# Designing a nanobody against a bacterial CRM domain protein

The target is a bacterial CRM domain-containing protein. Its site spans several helices and neighbouring loops, mixing hydrophobic and charged side chains.

Target sequence: MKLSGKEKRKLRAAGNRLKPEVWIGKEGISEGVAETIENSFQTKELVKIKLQENCSLDKNEAAQILAQMITAQVVQIIGNTILLYRPLPEQAEEFLRCCGFLFRTYPKIHQTGG

Starting nanobody: QVQLQESGGGLVQAGGSLRLSCAASGSGFYISIMGWYRQAPGKLRELVAAIINGRIAEYADSVKGRFTISRDNAKNTVYLQMNSLKAEDTAVYYCNADVFRGIKLGEYWGQGTQVTVSS

Co-folded model of the target and the binder:
Amino acid sequence: MKLSGKEKRKLRAAGNRLKPEVWIGKEGISEGVAETIENSFQTKELVKIKLQENCSLDKNEAAQILAQMITAQVVQIIGNTILLYRPLPEQAEEFLRCCGFLFRTYPKIHQTGG
Amino acid sequence: QVQLQESGGGLVQAGGSLRLSCAASGSGFYISIMGWYRQAPGKLRELVAAIINGRIAEYADSVKGRFTISRDNAKNTVYLQMNSLKAEDTAVYYCNADVFRGIKLGEYWGQGTQVTVSS
Repeated sequence: MKLSGKEKRKLRAAGNRLKPEVWIGKEGISEGVAETIENSFQTKELVKIKLQENCSLDKNEAAQILAQMITAQVVQIIGNTILLYRPLPEQAEEFLRCCGFLFRTYPKIHQTGG
Repeated sequence: QVQLQESGGGLVQAGGSLRLSCAASGSGFYISIMGWYRQAPGKLRELVAAIINGRIAEYADSVKGRFTISRDNAKNTVYLQMNSLKAEDTAVYYCNADVFRGIKLGEYWGQGTQVTVSS
């Protein structure tokens, strides 16, 4: 999924006022962390995540794992803080239907020749 | 280890219905995408339907309106309700899942279940 430069600037501005909701520590990106982020995206389009000092994951690696796992886009990485965007479920279906972009680029199809 | 177990395939007359199920066994993992692919003789495997993060369903154009994918959020189980079946739906149907445990573990596939639609 690809946002325009204008869209990203709007989302970063909105994100500046958010406090982190999810913290990733020594255990990394657990199933529980993934479920917490997923639940937040049921009512929000922006979620701010903080990597704690005891987290061994690089912030860029963590951002990429989260984007794949949650089907979200990384909008900003500042310090140990990651801002993720995903349209609300109602709008996500409409967005995917309208544009088709996310679905076409998201499924990792392993083709087996026959 | 995560294993995908499929069920529900079989022989059905054109116009009939079948319901496929795929359960992901195990615990301590997160599945981001789960869905169904199919492969007919002499053809490449193609996407049929997928459900993304347990919520957003996408369909191949050839099955829209006839097939419905759903997921039981508590059980890591995906279902494919196939109605108004046609001869061209004959294929081996494979369950597929993207699985994470801290990092992406990989893409997992079921063994396949045969669906045969007769006239």

Numbering runs sequentially along each chain, not by an antibody scheme. Every mutation is in the binder, and each mutant is made from and compared with the baseline, the best design so far. All structures and binding outcomes are computed, not measured.

## p.Tyr30Val

Q: Binder Tyr30, in CDR1, rests against target Ala34, Met69 and Ile70. Suppose we claim that p.Tyr30Val binds better. Agree or disagree?

A: Disagree; it is predicted to bind worse. No reliable pose emerges. Valine may be too short to cover this hydrophobic patch.

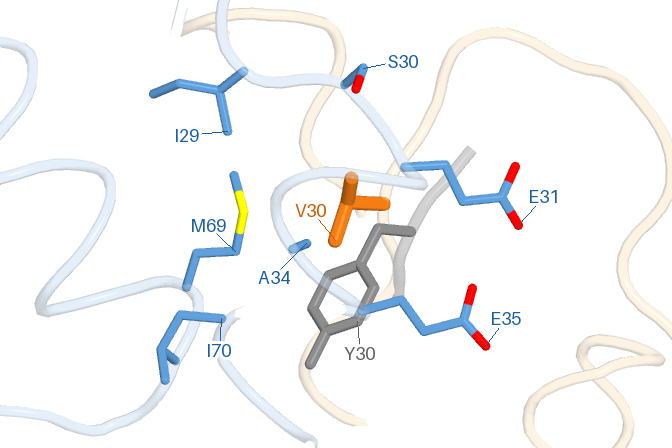
p.Tyr30Val near target Ala34, Met69 and Ile70, with the old side chain gray, the new one orange and target residues blue. In every panel, a dashed line is a polar contact in that particular model; the text follows the consensus of the predictions, so the two can differ.

## p.Ile56Lys

Q: Binder Ile56, in CDR2, lies against target Leu96. What does p.Ile56Lys do to the interaction?

A: It loosens it, by prediction, leaving the pose uncertain. A charged group probably suits a leucine neighbour poorly.

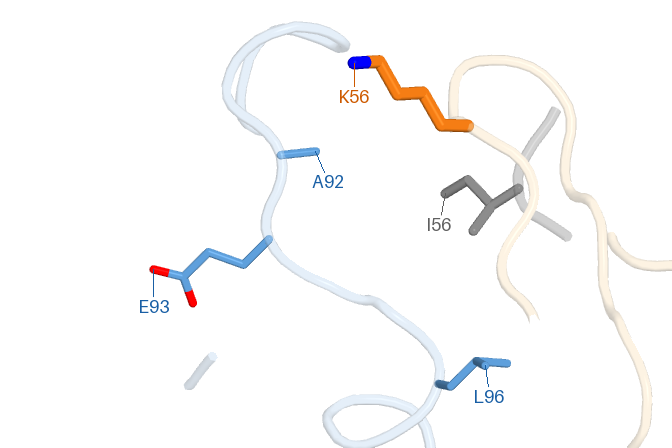
p.Ile56Lys with target Ala92, Glu93 and Leu96.

## p.Asn53Gly

Q: Binder Asn53, in CDR2, touches target Glu38 and Ile70 and hydrogen-bonds to Thr71 and the Met69 backbone. Does p.Asn53Gly raise, lower or preserve binding?

A: It preserves predicted binding. The pose shifts, the glycine backbone bonds to target Gln42, and binder Ser32 takes over bonding to the target's Met69 backbone, which may compensate.

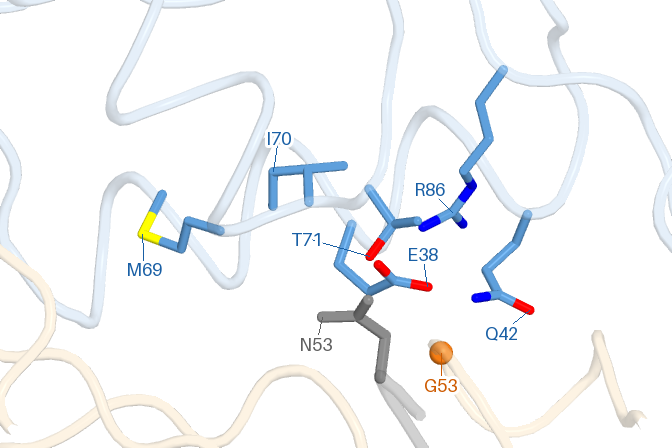
p.Asn53Gly with target Glu38, Gln42, Met69 and Thr71.

## p.Asn53Leu

Q: Would p.Asn53Leu, replacing that same hydrogen-bonding amide, hurt binding?

A: Yes, it is predicted to hurt, and no dependable pose is found. Since glycine is tolerated, the likely trouble is nonpolar bulk among polar groups, beyond any lost bonds.

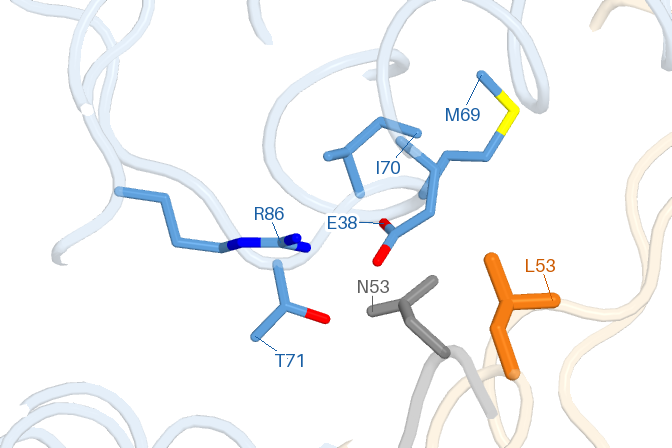
p.Asn53Leu with target Glu38, Met69 and Thr71.

## p.Tyr30Arg

Q: What would you expect from p.Tyr30Arg, at the ring lying on target Ala34, Met69 and Ile70?

A: Expect much weaker binding, with no trustworthy pose. Arginine has length, but its charge presumably suits this patch badly.

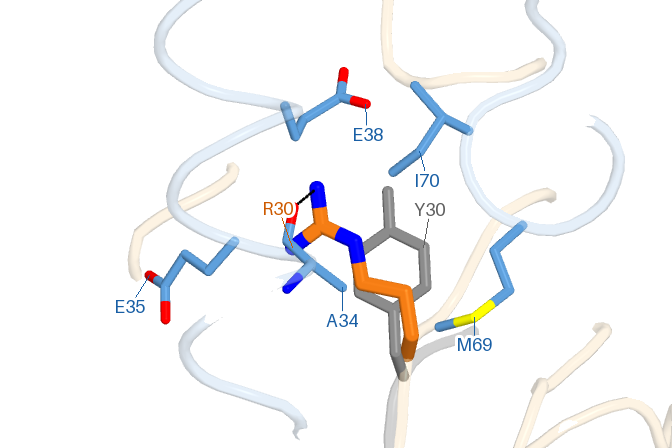
p.Tyr30Arg with target Ala34, Met69 and Ile70.

## p.Phe29Trp

Q: Binder Phe29, in CDR1, only grazes target Glu31. The claim is that p.Phe29Trp binds better. Agree?

A: Disagree; the prediction is about equal. The pose moves, but tryptophan also just grazes target Glu31, so its larger ring apparently adds little.

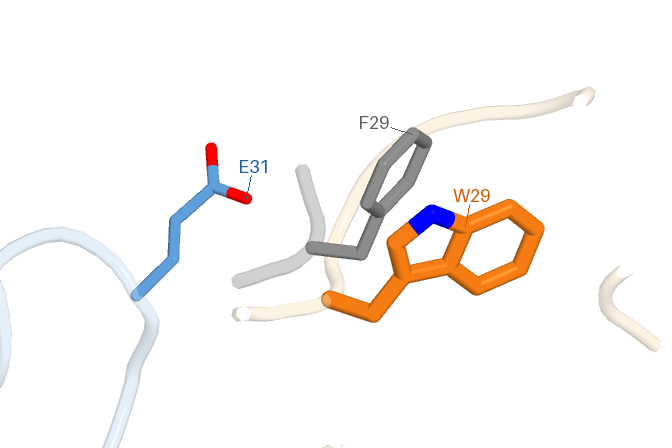
p.Phe29Trp beside target Glu31.

## p.Glu107Asp

Q: Binder Glu107, in CDR3, brushes target Lys108. What does p.Glu107Asp do to the interaction?

A: Nothing notable; the modelled interaction holds, although binder Asn53 leaves target Ile70. Aspartate keeps both the charge and the faint contact.

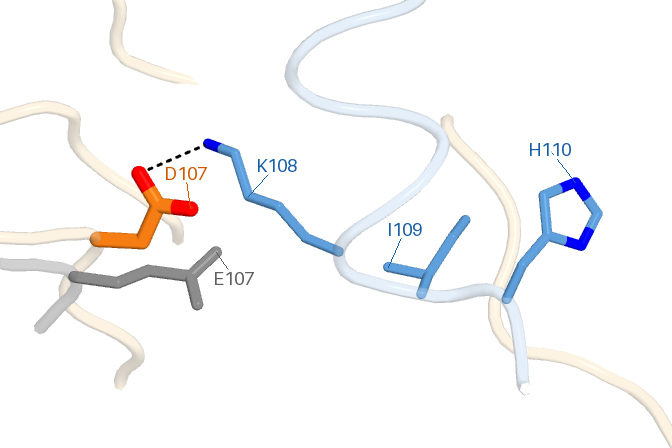
p.Glu107Asp with target Lys108, Ile109 and His110.

## p.Asp98Glu

Q: Binder Asp98, in CDR3, has no lasting target contact. Does p.Asp98Glu raise, lower or preserve binding?

A: It raises predicted binding and becomes the baseline. Glu98 forms a salt bridge with target Arg104, probably because the extra methylene provides reach. As the pose shifts, binder Ile103 gains target Leu57, binder Ser32 loses target Met69, and binder Arg55 nears the like-charged target Arg86.

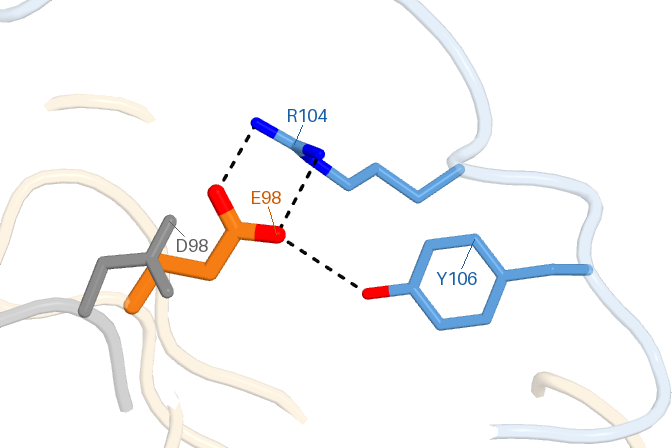
p.Asp98Glu with target Arg104 and Tyr106.

## p.Leu105Ser/p.Tyr108Ile

Q: In CDR3, binder Leu105 skims target Gln68, while binder Tyr108 makes no steady contact. Would p.Leu105Ser/p.Tyr108Ile hurt?

A: No, likely no real effect, so the baseline stands. Ser105 still skims the target and Ile108 stays clear, suggesting that both positions are peripheral.

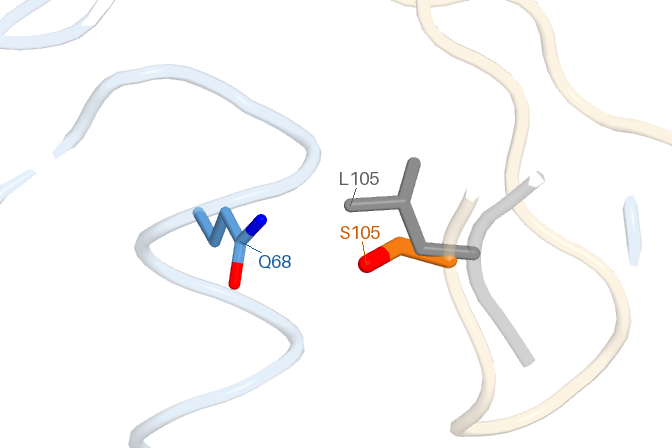
p.Leu105Ser beside target Gln68.

## p.Tyr30Phe

Q: Binder Tyr30 now contacts target Glu31, Ala34, Glu35, Met69 and Ile70. What would you expect from p.Tyr30Phe?

A: Expect weaker binding. The ring keeps all these partners except target Glu31, but the pose shifts and binder Ile103 loses target Leu57. The hydroxyl may help seat the ring along the patch's acidic rim.

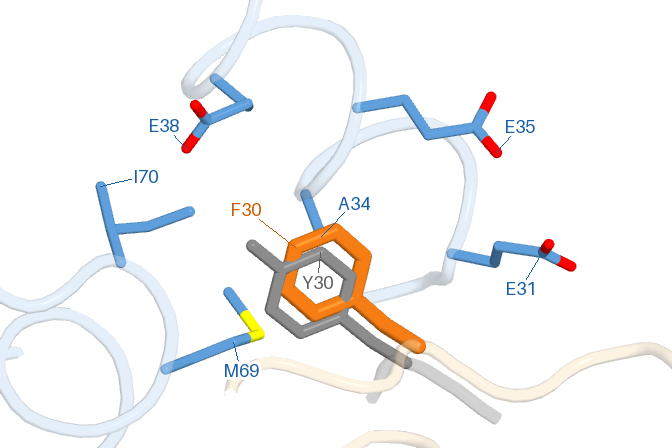
p.Tyr30Phe with target Glu31, Ala34, Glu35, Met69 and Ile70.

## p.Tyr30Arg with Glu98 present

Q: Binder Tyr30 borders target Glu31 and Glu35 as well as the hydrophobic patch. Someone claims p.Tyr30Arg improves this baseline. Agree?

A: Disagree; predicted binding is far worse, again without a reliable pose. Nearby acids apparently cannot repay the loss of the ring.

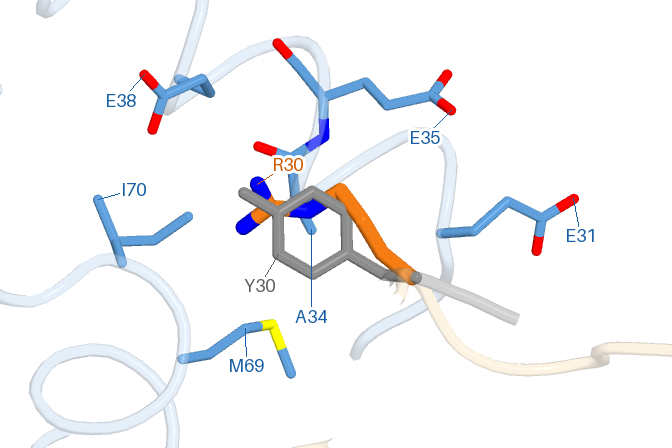
p.Tyr30Arg laid onto the earlier design's pose, near target Glu31, Glu35 and Met69.

## p.Ile103Thr

Q: Binder Ile103, in CDR3, nestles against target Ile29, Leu57 and Ile65. What does p.Ile103Thr do to the interaction?

A: Nothing notable is predicted, and the baseline stays. Threonine keeps only target Ile65; the contacts do not explain why losing the others costs so little.

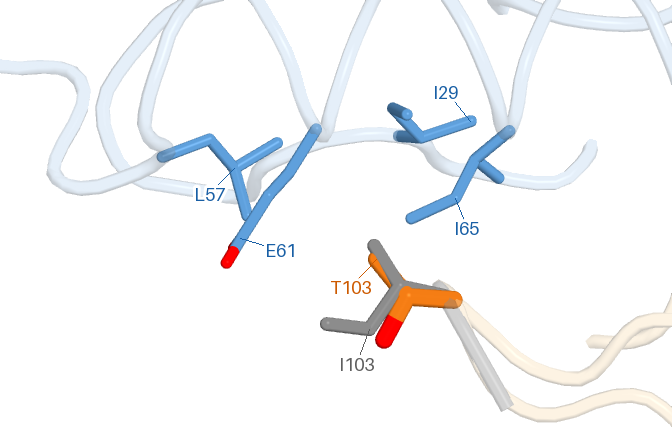
p.Ile103Thr with target Ile29, Leu57 and Ile65.

## p.Tyr30Glu/p.Glu107Asp

Q: Binder Tyr30 covers its acid-rimmed patch, and binder Glu107 now brushes target Ile109. Does p.Tyr30Glu/p.Glu107Asp raise, lower or preserve binding?

A: It lowers predicted binding sharply, and no convincing pose remains. Because p.Glu107Asp alone was neutral on the earlier baseline, suspicion falls on binder Glu30, which removes the ring and puts an acid near acids.

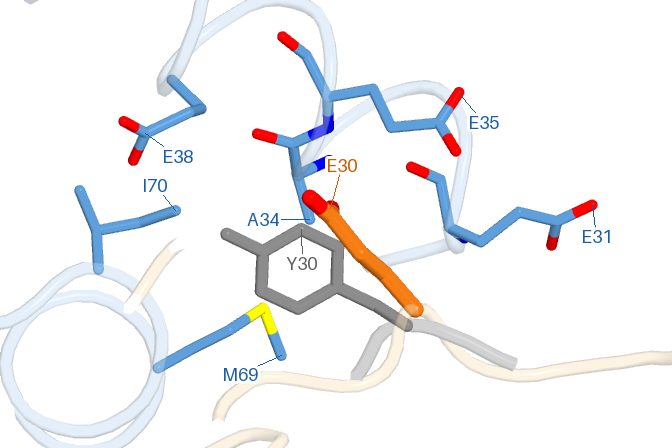
p.Tyr30Glu laid onto the earlier design's pose, near target Glu31, Glu35 and Met69.

## p.Gly28Leu/p.Ile103Thr

Q: Binder Gly28, in CDR1, just reaches target Glu31, and binder Ile103 meets target Ile29, Leu57 and Ile65. Would p.Gly28Leu/p.Ile103Thr hurt?

A: Yes, it is predicted to hurt. Leu28 finds no steady partner, Thr103 keeps only target Ile65, and binder Tyr30 loses target Ile70. As p.Ile103Thr alone is neutral, leucine is the likelier cause, perhaps by distorting CDR1.

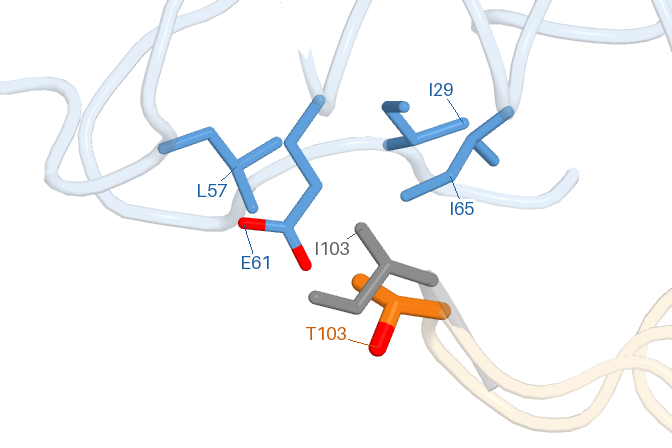
p.Ile103Thr with target Ile29, Leu57 and Ile65.

## p.Glu58Arg/p.Phe100Trp

Q: Binder Glu58, in CDR2, touches target Leu102 and sits near the like-charged Glu93. Binder Phe100, in CDR3, lies on target Gln68 and Met69. What would you expect from p.Glu58Arg/p.Phe100Trp?

A: Expect stronger binding; both mutations join the baseline. In a shifted pose, Trp100 adds target Ile65, Arg58 only grazes target Leu96, and the binder's Glu98 salt bridge drops out. Relieved repulsion and a broader ring could each help, but we cannot divide the credit.

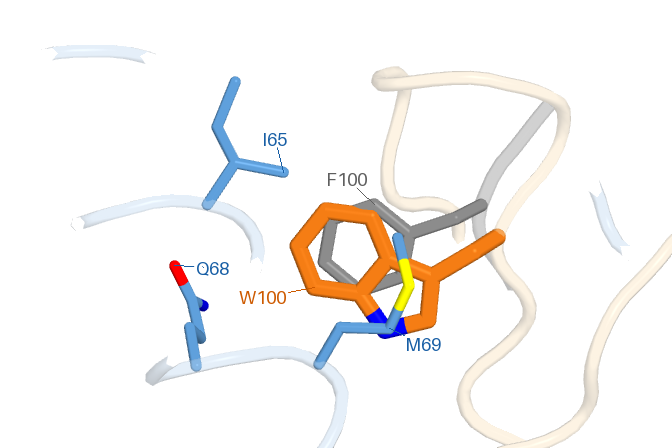
p.Phe100Trp with target Ile65, Gln68 and Met69.

## p.Arg55Tyr

Q: Binder Arg55, in CDR2, presses against target Arg86, another positive charge. The claim is that p.Arg55Tyr binds better. Agree?

A: Agree; it is predicted to bind better and becomes the baseline. Tyrosine fits against target Arg86, Pro87, Pro89, Ala92 and Phe95 and hydrogen-bonds to the Pro87 backbone. The pose adjusts, bringing binder Leu47 and Ile52 onto target Thr105. Exchanging repulsion for broad packing probably explains the gain.

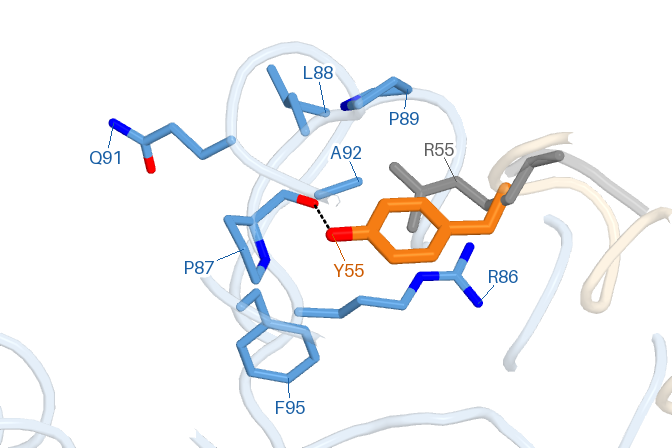
p.Arg55Tyr with target Arg86, Pro87, Pro89, Ala92 and Phe95.

## p.Gly54Glu

Q: The backbone of binder Gly54, in CDR2, hydrogen-bonds to target Glu38 and Gln42. What does p.Gly54Glu do to the interaction?

A: It greatly loosens the modelled interaction. The pose shifts, Glu54 holds no steady contact, and binder Asn53 loses its bond to target Met69. An acidic side chain probably crowds this close approach and repels target Glu38.

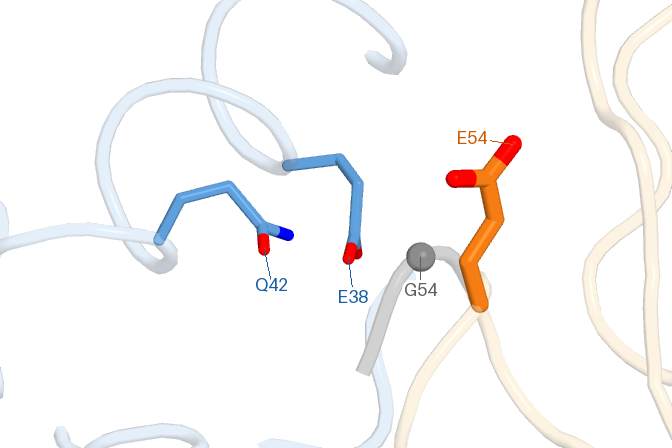
p.Gly54Glu with target Glu38 and Gln42.

## What this target wants

The best design carries p.Arg55Tyr/p.Glu58Arg/p.Asp98Glu/p.Phe100Trp. It is predicted to bind far better than the start, with a confidently modelled interface.

Final sequence: QVQLQESGGGLVQAGGSLRLSCAASGSGFYISIMGWYRQAPGKLRELVAAIINGYIARYADSVKGRFTISRDNAKNTVYLQMNSLKAEDTAVYYCNAEVWRGIKLGEYWGQGTQVTVSS

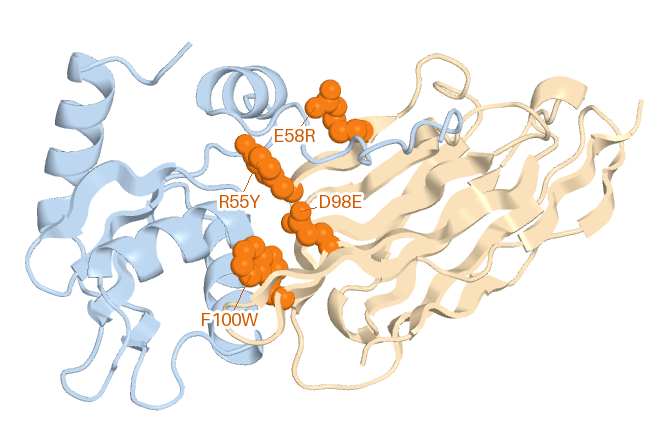
The final complex, target pale blue and binder pale orange, with side chains that differ from the start as orange spheres.

The predictions favor three aromatic contacts: binder Tyr30 on target Ala34, Met69 and Ile70, binder Tyr55 around target Pro87 and Phe95, and binder Trp100 on target Ile65, Gln68 and Met69. They also favor complementary charges. In the final model, binder Glu98 again pairs with target Arg104, and binder Arg58 pairs with target Glu93, though Arg58 and Trp100 are only ever judged together.

In the binder's CDR2, the models prefer asparagine or glycine at 53, glycine at 54 and isoleucine over lysine at 56. Binder positions 29, 103, 105, 107 and 108 tolerate the substitutions tried. The predictions argue against replacing binder Tyr30, even with phenylalanine, against adding bulk at 53, 54 and probably 28, and against facing the target's charges with like ones.